The target was the large ribosomal subunit protein mL49 from Schizosaccharomyces pombe.

Target sequence: STIASESLRFHVSRTPSKNLPVYLDYKQRGTKILTLIRKIHGDSNALRLRLISTLKMSPKDVYVNKLTNQVVLKGNHIVTVREWLQDQGF

Starting nanobody (VHH), numbered sequentially along the chain: QLQLVESGGGLVQAGGSMRLSCAASGTSDYYSIGWHRQAPGKQRELVAKILVDGTLYDDSVKGRFTISRDNTKNTVYLQMNSLKVEDTAVYYCAARAAYGYIKWYWGQGTQVTVSS

All structures were computed, and every effect on binding was estimated from those models rather than measured.

## Step 1: I102K

The mutation I102K, in the binder's CDR3 loop, was predicted to bind worse than the starting design. It replaced a branched hydrophobic side chain with a flexible, positively charged one. Neither version could be placed reliably on the target, so contacts could not explain the difference. The start remained the running best.

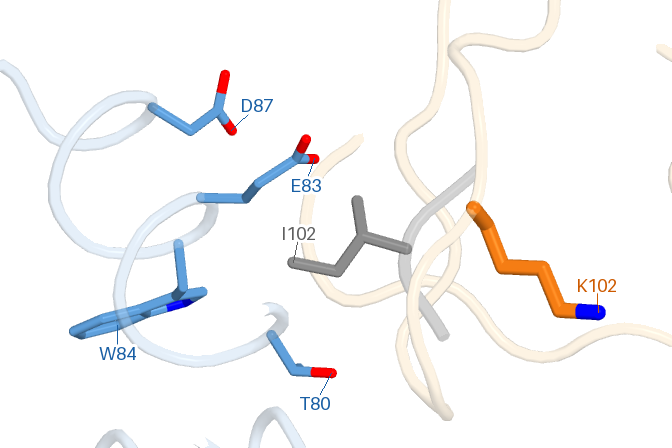
I102K near target T80, E83, W84 and D87, with the old side chain in gray, the new one in orange and target residues in blue. Dashes in these pictures mark polar contacts in a single prediction; the discussion ignores those that don't recur across predictions.

## Step 2: V52E/Y99G

Computed binding went up with V52E/Y99G, which became the running best. The nanobody now had a credible position on the target. In CDR2, its new E52 formed a salt bridge with target R50, a pairing of opposite charges that valine cannot make. In CDR3, G99 only grazed target T54 and K56. Removing the bulky tyrosine may have let that loop settle, but the mutations came together, so their shares of the gain were unclear.

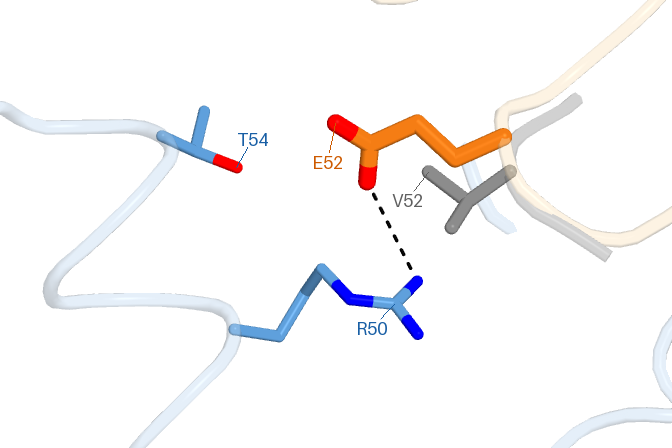
V52E beside target R50 and T54.

## Step 3: Y31M/T55L

With Y31M/T55L, the modelled interaction got far weaker. In the running best, Y31 in CDR1 lay against target T54, W84 and D87 and hydrogen-bonded to D87, while T55 in CDR2 shared a backbone hydrogen bond with target A4. The variant had no dependable placement. Methionine lacks tyrosine's ring and hydroxyl, which offered a likely cause, although T55L could also have contributed. Neither mutation was kept.

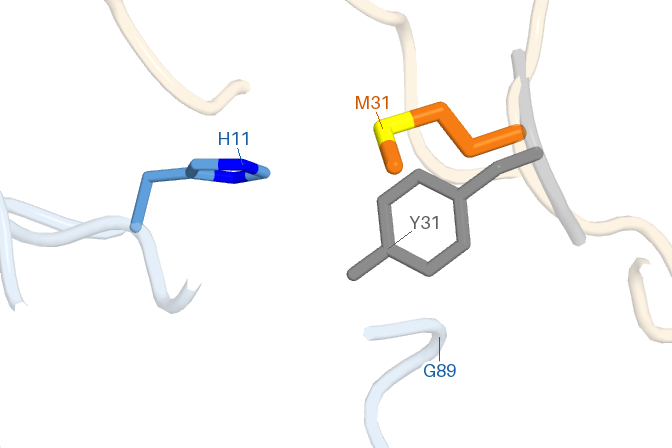
Y31M with target H11 and G89, the old binder superimposed on the new pose.

## Step 4: Y31T

Y31T alone was expected to give a much weaker binder and was discarded. The model no longer settled on a convincing complex. Threonine has a hydroxyl too, but holds it close to the backbone, so it probably could neither reach target D87 nor cover T54 and W84 as the ring had done.

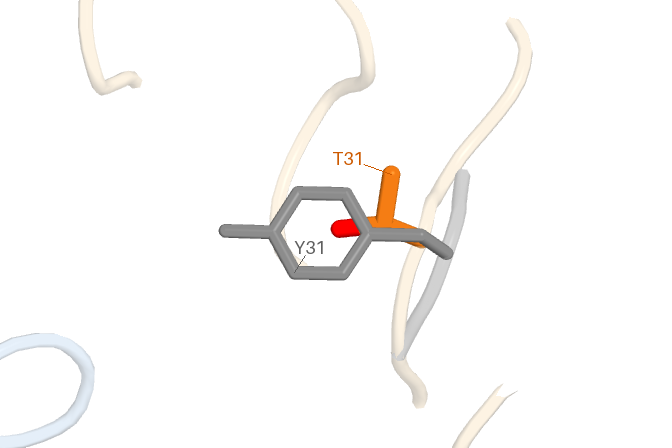
Y31T, with the old binder overlaid on the new pose and no target residue near enough to draw.

## Step 5: R96S

Computed binding fell steeply with R96S in CDR3. The binder's R96 had formed salt bridges with target E83 and D87 and also rested against D87. These acidic residues sit about one helical turn apart, where a long, positive arginine can reach both. Short, neutral serine presumably could not stand in for it, and the binder's placement became uncertain. R96 stayed.

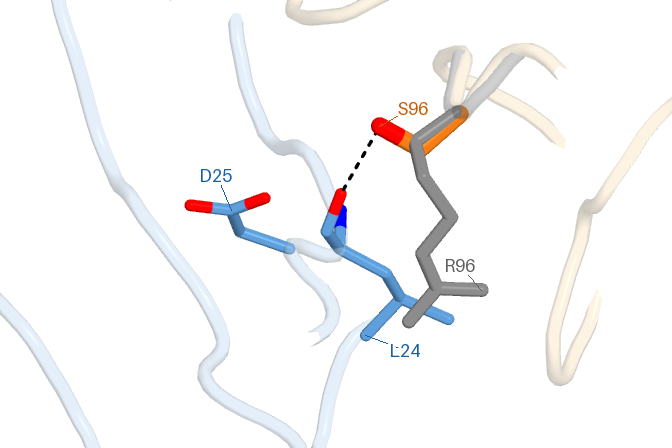
R96S with target L24 and D25, the old binder superimposed on the new pose.

## Step 6: L56I

L56I in CDR2 left predicted binding about the same. Leucine had leaned on target A4, whereas isoleucine, in a shifted pose, only brushed target D87, Q88 and G89. The binder's R96 also lost its packing against D87. The exact fit of L56 therefore seemed to matter little, and the running best was unchanged.

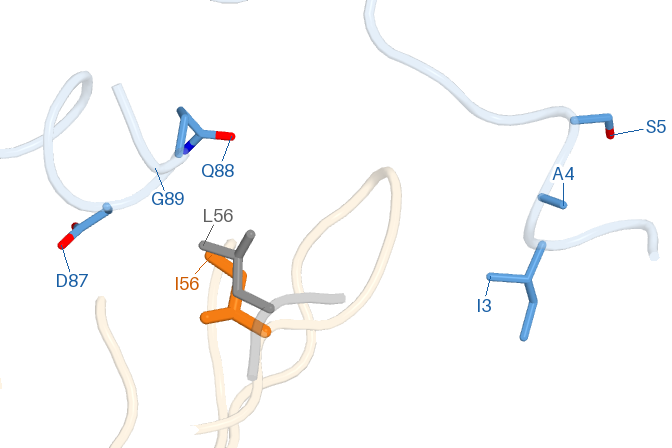
L56I among target I3, A4, S5, D87, Q88 and G89.

## Step 7: I102N

The I102N variant was predicted to bind worse and was set aside. In the running best, I102 nestled against target T80 and W84, but with asparagine no trustworthy arrangement emerged. Together with the lysine of step 1, this suggested that the surface around the tryptophan suited a hydrophobic partner better than a polar or charged one.

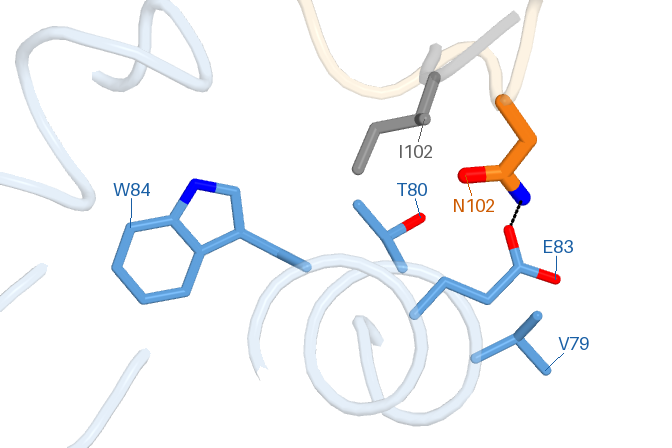
I102N near target V79, T80, E83 and W84.

## Step 8: E52I

E52I weakened the modelled interaction. Isoleucine could not maintain the glutamate's salt bridge to target R50, and the nanobody's position became doubtful. Because the binder still carried G99, the result indicated that the glycine alone did not account for the gain in step 2. E52 was retained.

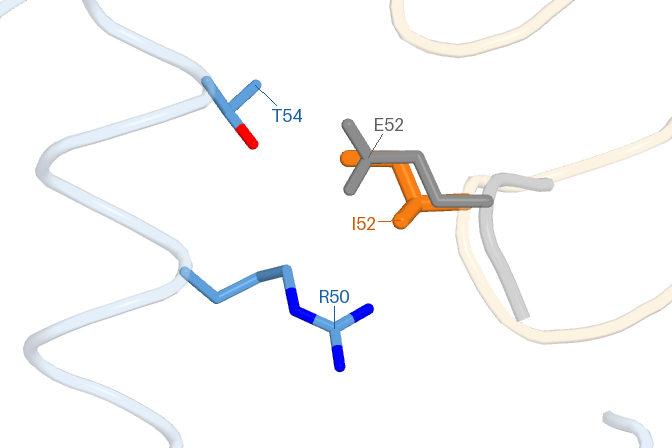
E52I beside target R50 and T54.

## Step 9: I102L

I102L was expected to make a stronger binder, and it joined V52E/Y99G in the running best. Leucine kept the contacts with target T80 and W84 and also reached target L55. Elsewhere, binder L56 gained packing against target I3 and binder G100 made a backbone hydrogen bond to T80, while R96 lost its packing against target D87.

Leucine is the same size as isoleucine but branches one carbon farther from the backbone. That shape probably fitted this hydrophobic patch more closely.

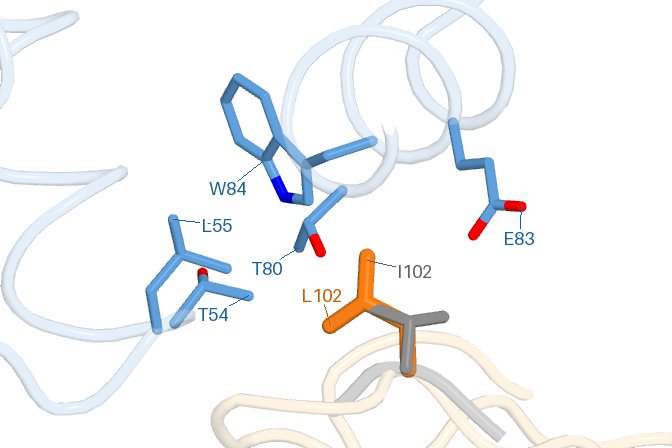
I102L among target T54, L55, T80, E83 and W84.

## Step 10: E52I with L102 in place

Applied to the new running best, E52I lowered computed binding and was not kept. This time the complex was defined well enough to compare contacts. Glutamate had both lain against target R50 and paired with its charge, whereas isoleucine merely skimmed R50 and T54. Binder L51 also lost its packing against target Q88. The improved fit in CDR3 apparently did not remove the need for an acid at position 52.

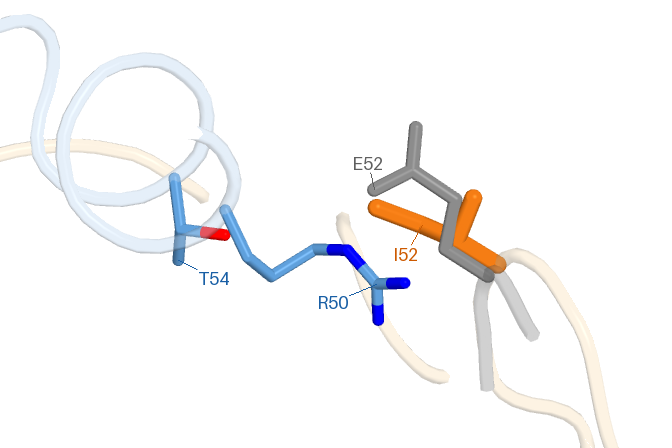
E52I in the L102 design, with target R50 and T54.

## Step 11: K49H

The nanobody was predicted to bind far worse with K49H in CDR2. Its lysine had donated a hydrogen bond to the backbone of target D87, and the histidine variant could not be positioned with any certainty. Histidine is shorter and mostly uncharged at neutral pH, so it was probably a poor substitute beside this acidic stretch of helix. K49 remained.

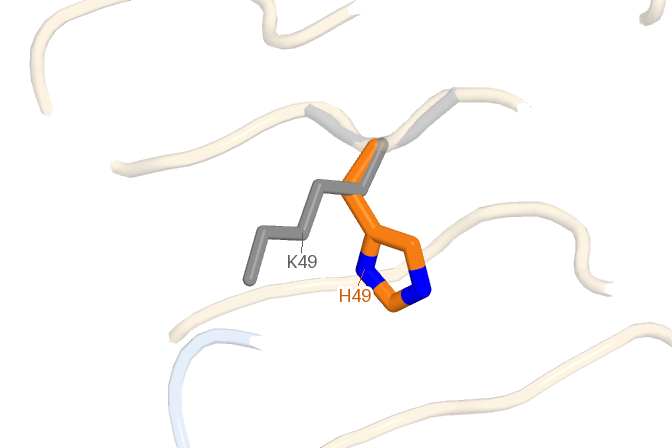
K49H, with the old binder overlaid on the new pose and no target residue within drawing range.

## Step 12: D53E/T55N

The modelled interaction got weaker with D53E/T55N, both in CDR2. Like the aspartate before it, E53 sat against target L8 and R50 and formed a salt bridge with R50. Position 55 stayed at the fringe, trading faint contacts with target A4 and E6 for faint ones with T2, I3 and S5. The pose shifted, and target I3 met binder E52 instead of L56. These contacts did not clearly explain the loss or assign it to either mutation, and both were dropped.

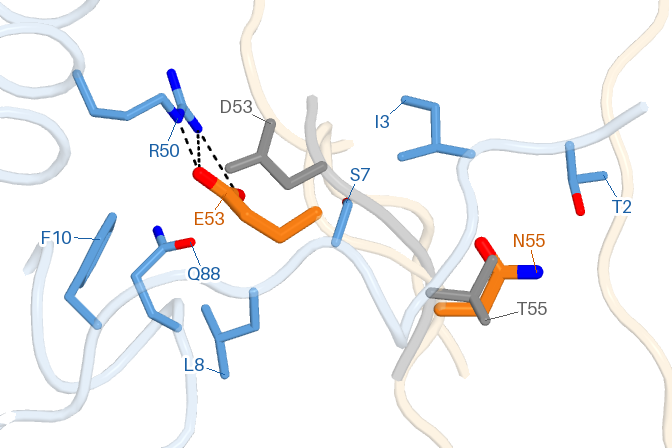
D53E/T55N with target T2, I3, S7, L8, F10, R50 and Q88.

## Step 13: Y31V

Y31V sent computed binding sharply down. Valine still touched target T54, but the packing against W84 and D87 and the hydrogen bond to D87 were gone. Binder D53 and T55 gained backbone hydrogen bonds with target E6 and A4, respectively, although D53 now lay near the like charge of E6, and binder L56 lost its hold on target I3.

A small hydrophobic residue thus seemed able to do only part of the tyrosine's job. Y31 stayed in the running best.

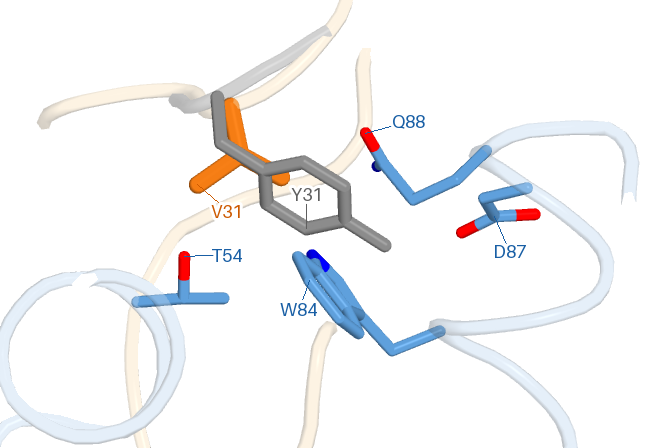
Y31V near target T54, W84, D87 and Q88.

## Step 14: E52I/D53E

E52I/D53E was expected to yield a weaker binder and was not carried forward. Position 52 lost its salt bridge and made only glancing contact with target E6 and R50. E53 preserved the packing against target L8 and R50 and the bridge to R50, and it added backbone hydrogen bonds with S5 and E6. Binder I50 and R69 replaced L56 against target I3, while binder L51 lost its packing against target Q88. The new contacts apparently failed to offset the loss of E52, in line with steps 8 and 10.

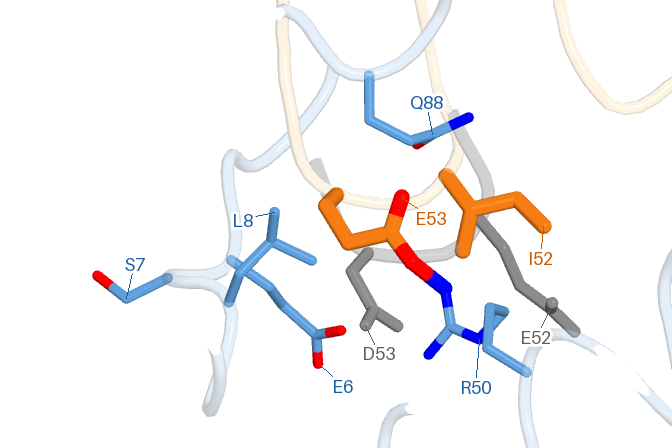
E52I/D53E with target E6, S7, L8, R50 and Q88.

## Step 15: G100R

With G100R in CDR3, the nanobody was predicted to bind better and became the running best. Glycine and arginine both made a backbone hydrogen bond to target T80, and no new side-chain contact appeared, so the contacts left the gain unexplained.

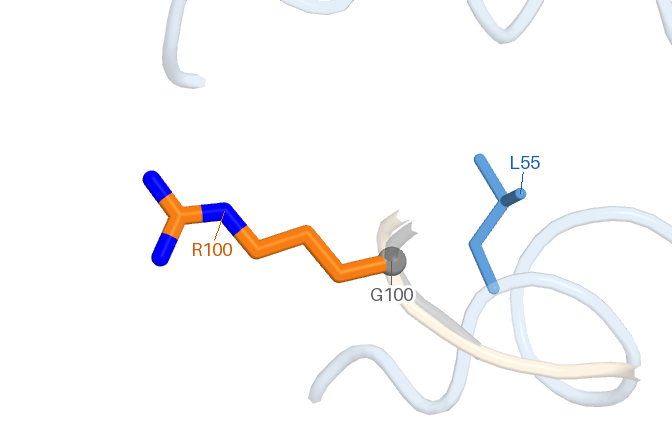
G100R near target L55.

## What the predictions favored

The best design overall carried V52E/Y99G/G100R/I102L. It was predicted to bind far better than the start, and its interface was modelled with moderate confidence.

Final sequence: QLQLVESGGGLVQAGGSMRLSCAASGTSDYYSIGWHRQAPGKQRELVAKILEDGTLYDDSVKGRFTISRDNTKNTVYLQMNSLKVEDTAVYYCAARAAGRYLKWYWGQGTQVTVSS

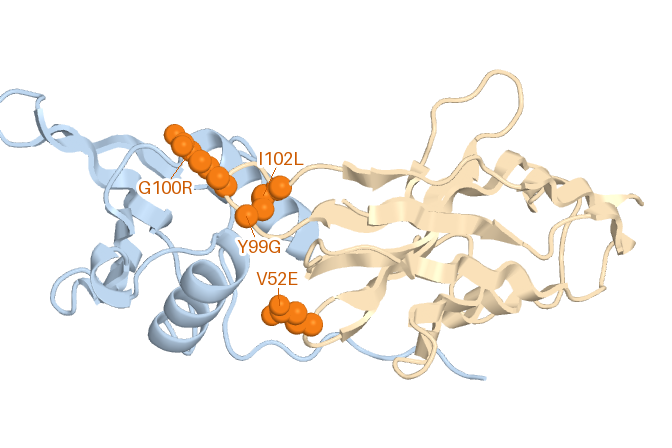
The whole final complex, with the target in pale blue, the binder in pale orange and side chains that differ from the start as orange spheres.

The predictions favored well-shaped hydrophobic cover for the target's helical surface around T54, L55, T80 and W84. On the binder, this meant leucine at 102 and tyrosine at 31, which also hydrogen-bonded to target D87. Nearby, binder A98 rested against T54, and the backbones of G99 and R100 hydrogen-bonded to T54 and T80, respectively. Arginine was preferred over glycine at 100 for no evident reason.

Around that patch, the models favored complementary charges. The binder's long, basic R96 paired with target E83 and D87, and its K49 engaged both the charge and the backbone of D87. Its acidic E52 and D53 met target R50, with D53 also against L8. Binder D29, L51 and K62 contacted target K56, Q88 and I3, respectively, but were never varied, so their importance was untested.

The predictions argued against shrinking Y31 or replacing K49 or R96 with shorter, neutral residues, which brought the largest computed losses. They also disfavored a hydrophobic residue in place of the acid at 52, and a polar or charged one at 102.